Researcher: This site on an HNH endonuclease from Actinomycetes sets a strand edge beside helices that mix greasy side chains with charges of both signs. How does a minibinder satisfy all of that at once?

The target is: MHTVLYCSPNGLVYETRAYTKADIDQLVQTQGLHCLSSADRQFDFWFSASPRKCQRQTNTIATELLMATTNFSARTVPLLRGCVVIATHDSDGDLDGLSWQQLDLLAAKNRAITNRHARVLARRIARDARKQRPEADRIAARPAPAAPAQLASTQ

The starting binder is: DATASLVIRKRDDGDRATLRVSFMARKGGTTLLIMIRIELPRRDADRVIAELERAFRRFARRLAQ

A model of the two together, with the target as the first chain:
Amino acid sequence: MHTVLYCSPNGLVYETRAYTKADIDQLVQTQGLHCLSSADRQFDFWFSASPRKCQRQTNTIATELLMATTNFSARTVPLLRGCVVIATHDSDGDLDGLSWQQLDLLAAKNRAITNRHARVLARRIARDARKQRPEADRIAARPAPAAPAQLASTQ
Amino acid sequence: DATASLVIRKRDDGDRATLRVSFMARKGGTTLLIMIRIELPRRDADRVIAELERAFRRFARRLAQ
């Protein structure tokens, strides 16, 4: 059983467990995985090769972490879509679990993302979202003009 | 023997704010990490921070038991 990070496209990241690569398929909800590794090869970002229509939303936090752990810039980093799983691998290249030091490093990388880089990436993501996400989903995701304070007051 | 931390970084952008929340806890060799990116109206940010801090204090008390 391996500790991996599940990245929701809604901006939540938490640890979960995977035994095999098949469990990553289920977490990502796909029939085909792509992987991009960090520059130091510690972190493997697993995501769908062909995300289904309802899962084409760009995963902002996963994309930011990919930028922060690779040599990609905010302008060049590939936009990751849908659910993303972050894991590592052993010396044989097989799925392995993240250590607490690796979890701490990812948290530190997340906190270190600058406002400028985040704004550049957010503009890219907004432009891409207009092309990809169905119109109804975009409308449903906006806060209502008169009522968003009640939603914002809940935990 | 148990530790927990909550770190919240706020970034304002006009009438909007982004909160980057990192929560980490360890007890008996088990680690929990949660990261959240929240984008919200700037006027709501301090209230949401206070709610997150309140929830963290409840968790930290339970962890110490």

Modeller: It begins by pairing its third strand with the target's backbone at G11, V13 and E15, while its first two strands reach the helices. Every structure and effect here comes from comparing computed models, not from measurement.

Researcher: Does T30→A in the binder undermine what the starting design does well?

Modeller: No, it is predicted to build on it, and is kept. Neither residue makes steady contact with the target, so the contacts don't explain the gain.

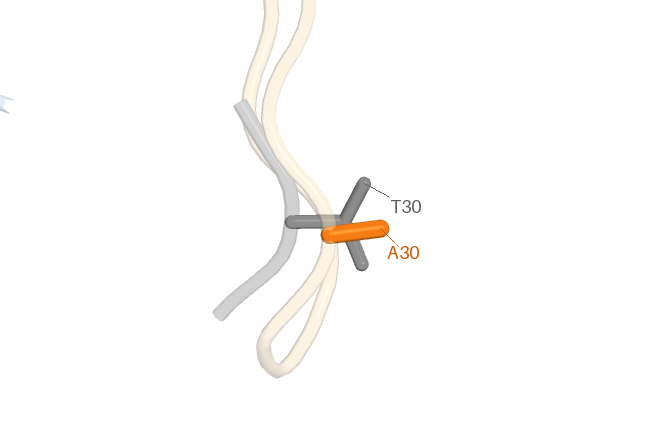
T30→A, with no target residue near enough to draw; close-ups show old side chains in gray, new ones in orange and target residues in blue. These views use one predicted model apiece and draw its polar contacts as dashes; the text counts only contacts that most of the models share.

Researcher: How does L32→N stack up against the best design so far?

Modeller: Far behind in predicted binding, with no reliable docking. The backbone of L32 hydrogen-bonds to the target's E15. Asparagine often suits strands poorly and may unsettle that pairing.

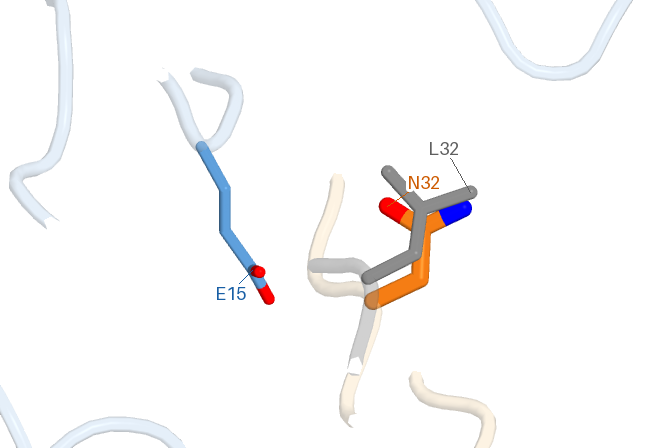
L32→N beside the target's E15.

Researcher: Would I36→L disrupt binding?

Modeller: Yes, predicted binding weakens, so I36 stays. Both isomers rest against the target's L12, leaving no evident cause.

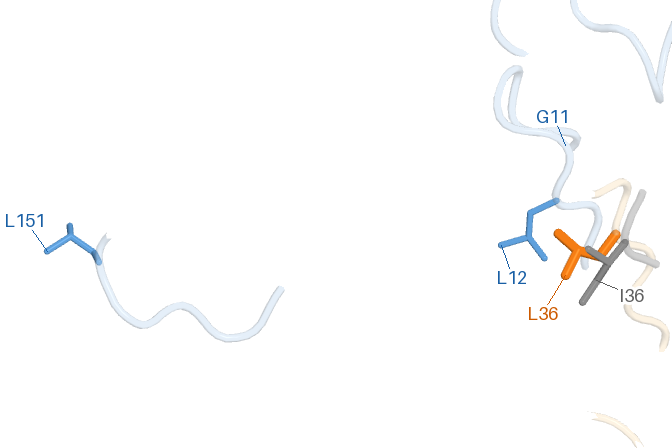
I36→L with the target's G11, L12 and L151.

Researcher: Does pairing R20→H with I34→E undermine the interface?

Modeller: Yes, severely: the prediction finds no convincing complex. On the second strand, R20 forms a salt bridge with the target's E64, hydrogen-bonds to N110 and lies against I113, while I34 only grazes target residues 12 to 14. Histidine's shorter reach or glutamate's new charge could be responsible.

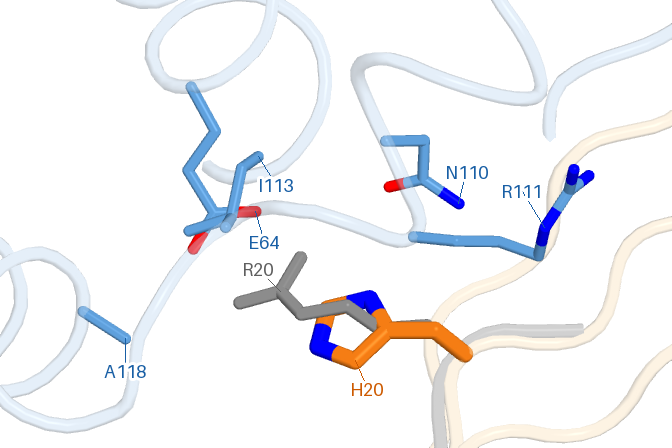
R20→H, overlaid on the earlier design's pose, with the target's E64, N110, R111 and I113.

Researcher: How does V7→R compare?

Modeller: It is predicted to come out ahead, and joins A30 in the best design so far. On the first strand, valine packs against the target's R111, and arginine does too, despite bringing like charges together. Its long side chain may offer enough extra surface to offset the repulsion.

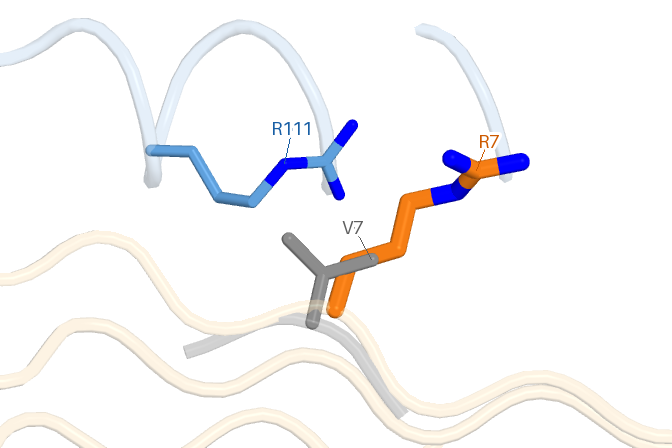
V7→R next to the target's R111.

Researcher: Would V21→Q disrupt binding?

Modeller: Yes, modelled binding drops. Either residue merely brushes the target's N110, but the binder's L33 loses a hydrogen bond to E15. Valine may support the sheet that positions the third strand.

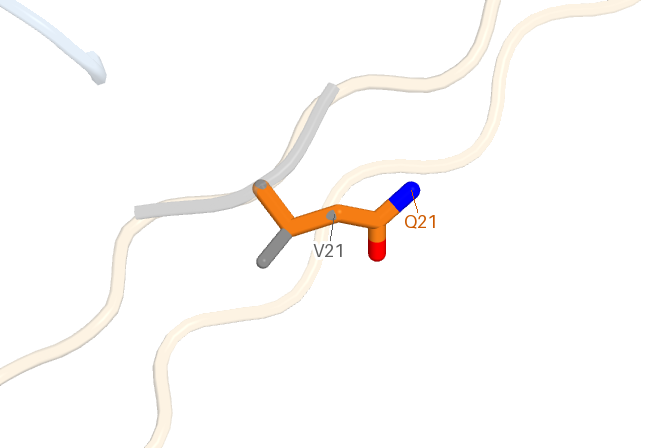
V21→Q, with no target residue near enough to draw.

Researcher: Does R20→I undermine what the best design so far does well?

Modeller: Yes, heavily, and no dependable pose is predicted. Arginine's stem packs against the target's N110, R111 and I113 while the residue also bonds to E64 and N110. Isoleucine offers a greasy surface but cannot replace those polar bonds.

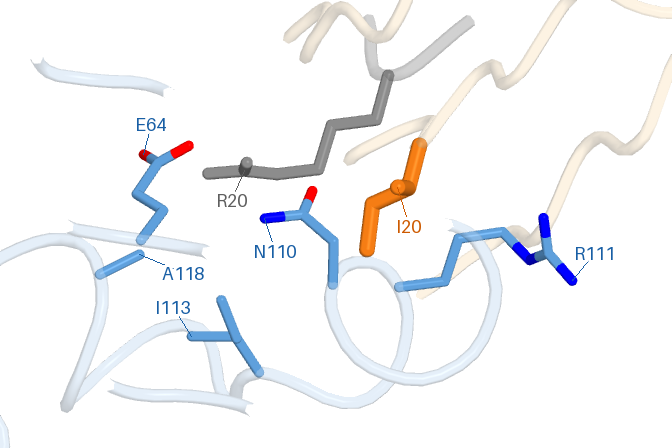
R20→I among the target's E64, N110, R111 and I113.

Researcher: Where does V21→N stand?

Modeller: Far behind in the prediction. Contact with the target's N110 stays marginal, and the same bond from the binder's L33 to E15 disappears. Both amides plausibly support the sheet less well than nonpolar, strand-favoring valine.

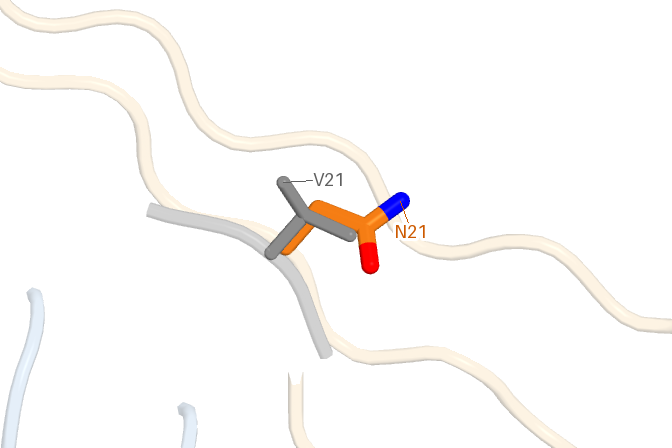
V21→N, with no target residue in drawing range.

Researcher: Would R20→E disrupt binding?

Modeller: Yes, it is expected to weaken greatly, with no settled placement on the target. Glutamate would put a negative charge near the target's E64, where arginine makes a salt bridge. Together with isoleucine, this suggests a need for a long, positive side chain.

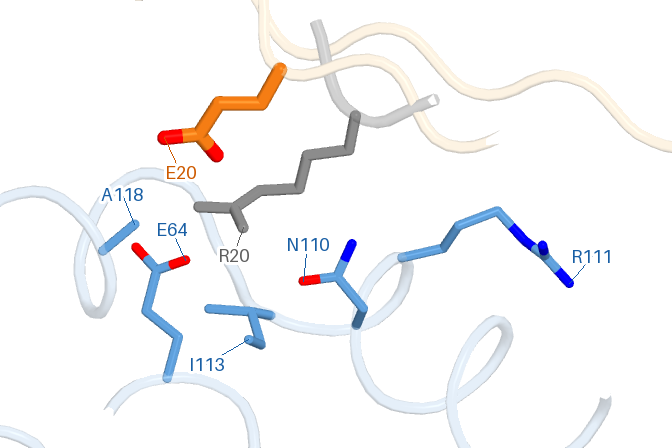
R20→E with the target's E64, N110, R111 and I113.

Researcher: Does M24→I undermine the fit?

Modeller: Yes, predicted binding falls sharply and the docking becomes uncertain. M24 lies across W100, L103 and D104 on a target helix. Isoleucine is also hydrophobic, but shorter and branched near the backbone, so it probably cannot follow that surface.

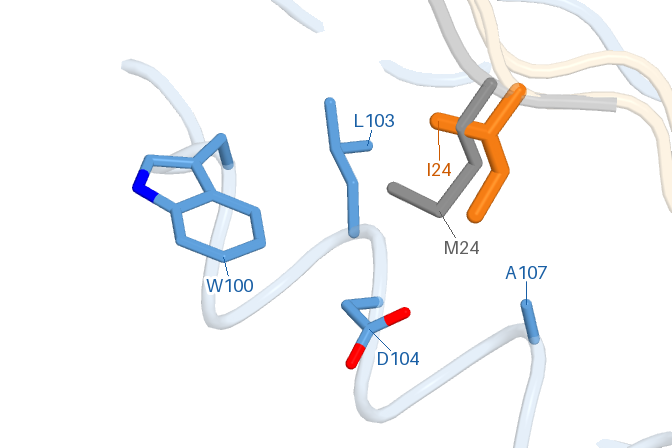
M24→I facing the target's W100, L103, D104 and A107.

Researcher: How does S22→K combined with R37→Q stack up?

Modeller: Far behind, with no trustworthy complex predicted. The binder's S22 hydrogen-bonds to the target's R111, while R37 pairs its backbone with G11, touches T60 and forms a salt bridge with E64. Lysine might crowd or repel R111, and glutamine gives up the charge pair, but their effects can't be separated here.

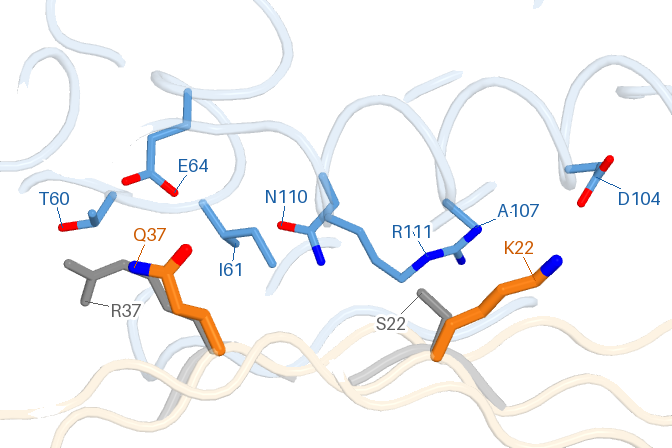
S22→K and R37→Q, overlaid on the earlier design's pose, with the target's T60, E64 and R111.

Researcher: Would M24→Y disrupt binding?

Modeller: Yes, the predicted loss is large. Tyrosine keeps contact with the target's W100 but loses L103 and D104. As with isoleucine, methionine's slender, flexible shape seems hard to replace.

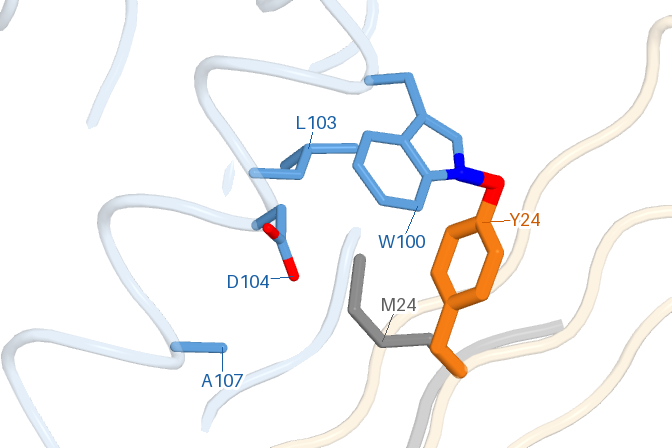
M24→Y facing the target's W100, L103, D104 and A107.

Researcher: Does I36→L undermine the design now that it carries R7?

Modeller: No, this time it is predicted to build on it, and is carried forward. Both residues again touch the target's L12, so the contacts don't explain the reversal. It could reflect the changed background or variability in the prediction.

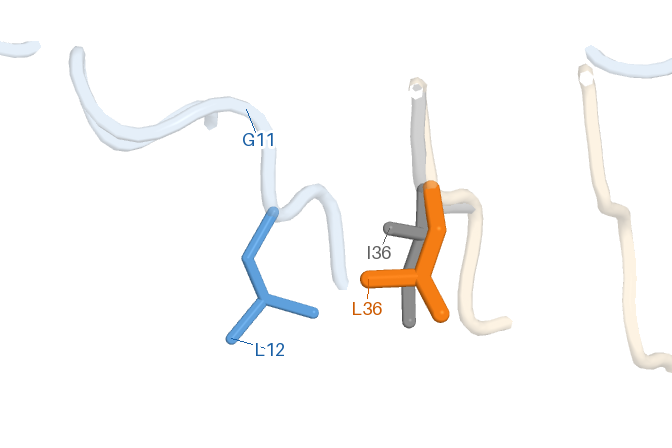
I36→L with the target's G11 and L12.

Researcher: How does L32→S together with L33→F compare with the best design so far?

Modeller: Ahead in modelled binding, so both are kept. F33 preserves leucine's hydrogen bonds to the target's E15 and its packing on L5 and L103, and also reaches A107. S32 only skims E15, which L32 packs against. Elsewhere, the binder's M35 gains the target's L65, while L36 loses L12 and R37 loses G11 and T60. The ring may fill the hydrophobic patch better, though neither edit can be credited alone. Serine's acceptance also suggests that polarity alone doesn't explain the asparagine result.

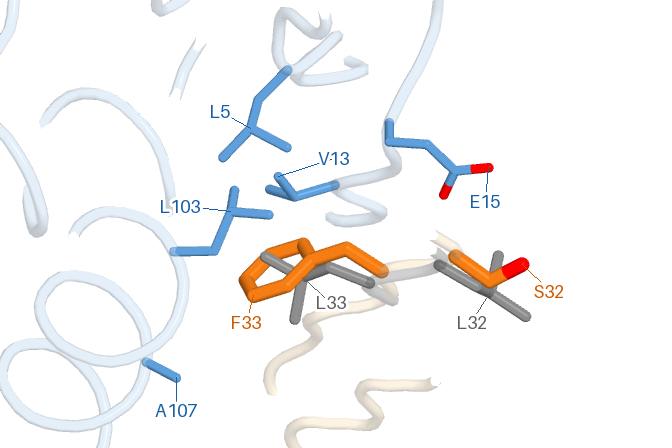
L32→S and L33→F with the target's L5, V13, E15, L103 and A107.

Researcher: Would D13→W disrupt binding?

Modeller: No, predicted binding looks about the same, and D13 stays. This first-strand aspartate forms a salt bridge with the target's R119, whereas tryptophan rests on N115 and R119. The packing appears to make up for the lost charge pair.

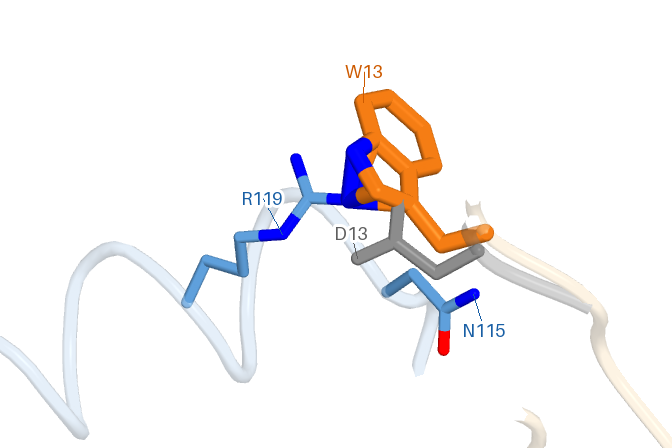
D13→W near the target's N115 and R119.

Researcher: Does R37→W undermine what the design does well?

Modeller: Yes, the predicted drop is steep, and no credible pose remains. By now R37's hold on the target is its salt bridge to E64. Tryptophan cannot make it, and its bulk may also be hard to accommodate.

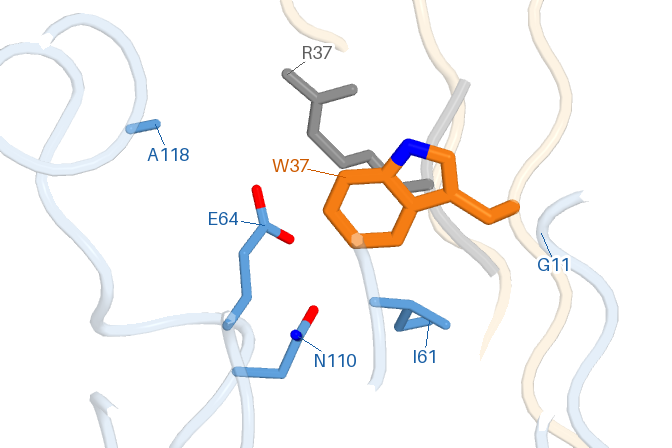
R37→W with the target's G11, I61, E64 and N110.

Researcher: Which design is best overall?

Modeller: The one carrying V7→R, T30→A, L32→S, L33→F and I36→L. It is predicted to bind far better than the start, with a confidently modelled interface.

Its sequence is: DATASLRIRKRDDGDRATLRVSFMARKGGATSFIMLRIELPRRDADRVIAELERAFRRFARRLAQ

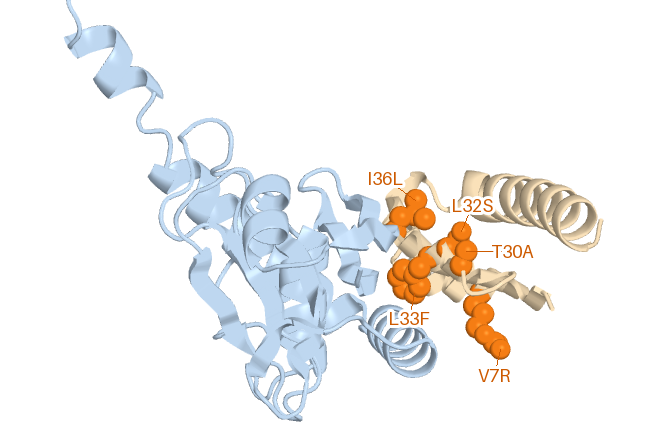
The final complex, with the target pale blue, the binder pale orange and the changed side chains as orange spheres.

Researcher: What does this target want from a binder?

Modeller: The predictions favor a strand that pairs with the target's V13 and E15 through binder positions 35 and 33. Hydrophobic side chains there, methionine and phenylalanine in the best design, cover the target's L5, V13, L65, L103 and A107. They favor arginines at binder positions 20 and 37 for the target's E64, and flexible methionine at 24 across W100, L103 and D104. Near the target's R111, arginine at 7 is preferred to valine, and the best design keeps a small hydrogen-bonding serine at 22. Position 13 accepts either aspartate or tryptophan, and the preference at 36 remains uncertain.

They argue against giving up either arginine at E64, putting a branched or aromatic residue at 24, placing asparagine at 32, or swapping valine 21 for an amide, even though it scarcely meets the target.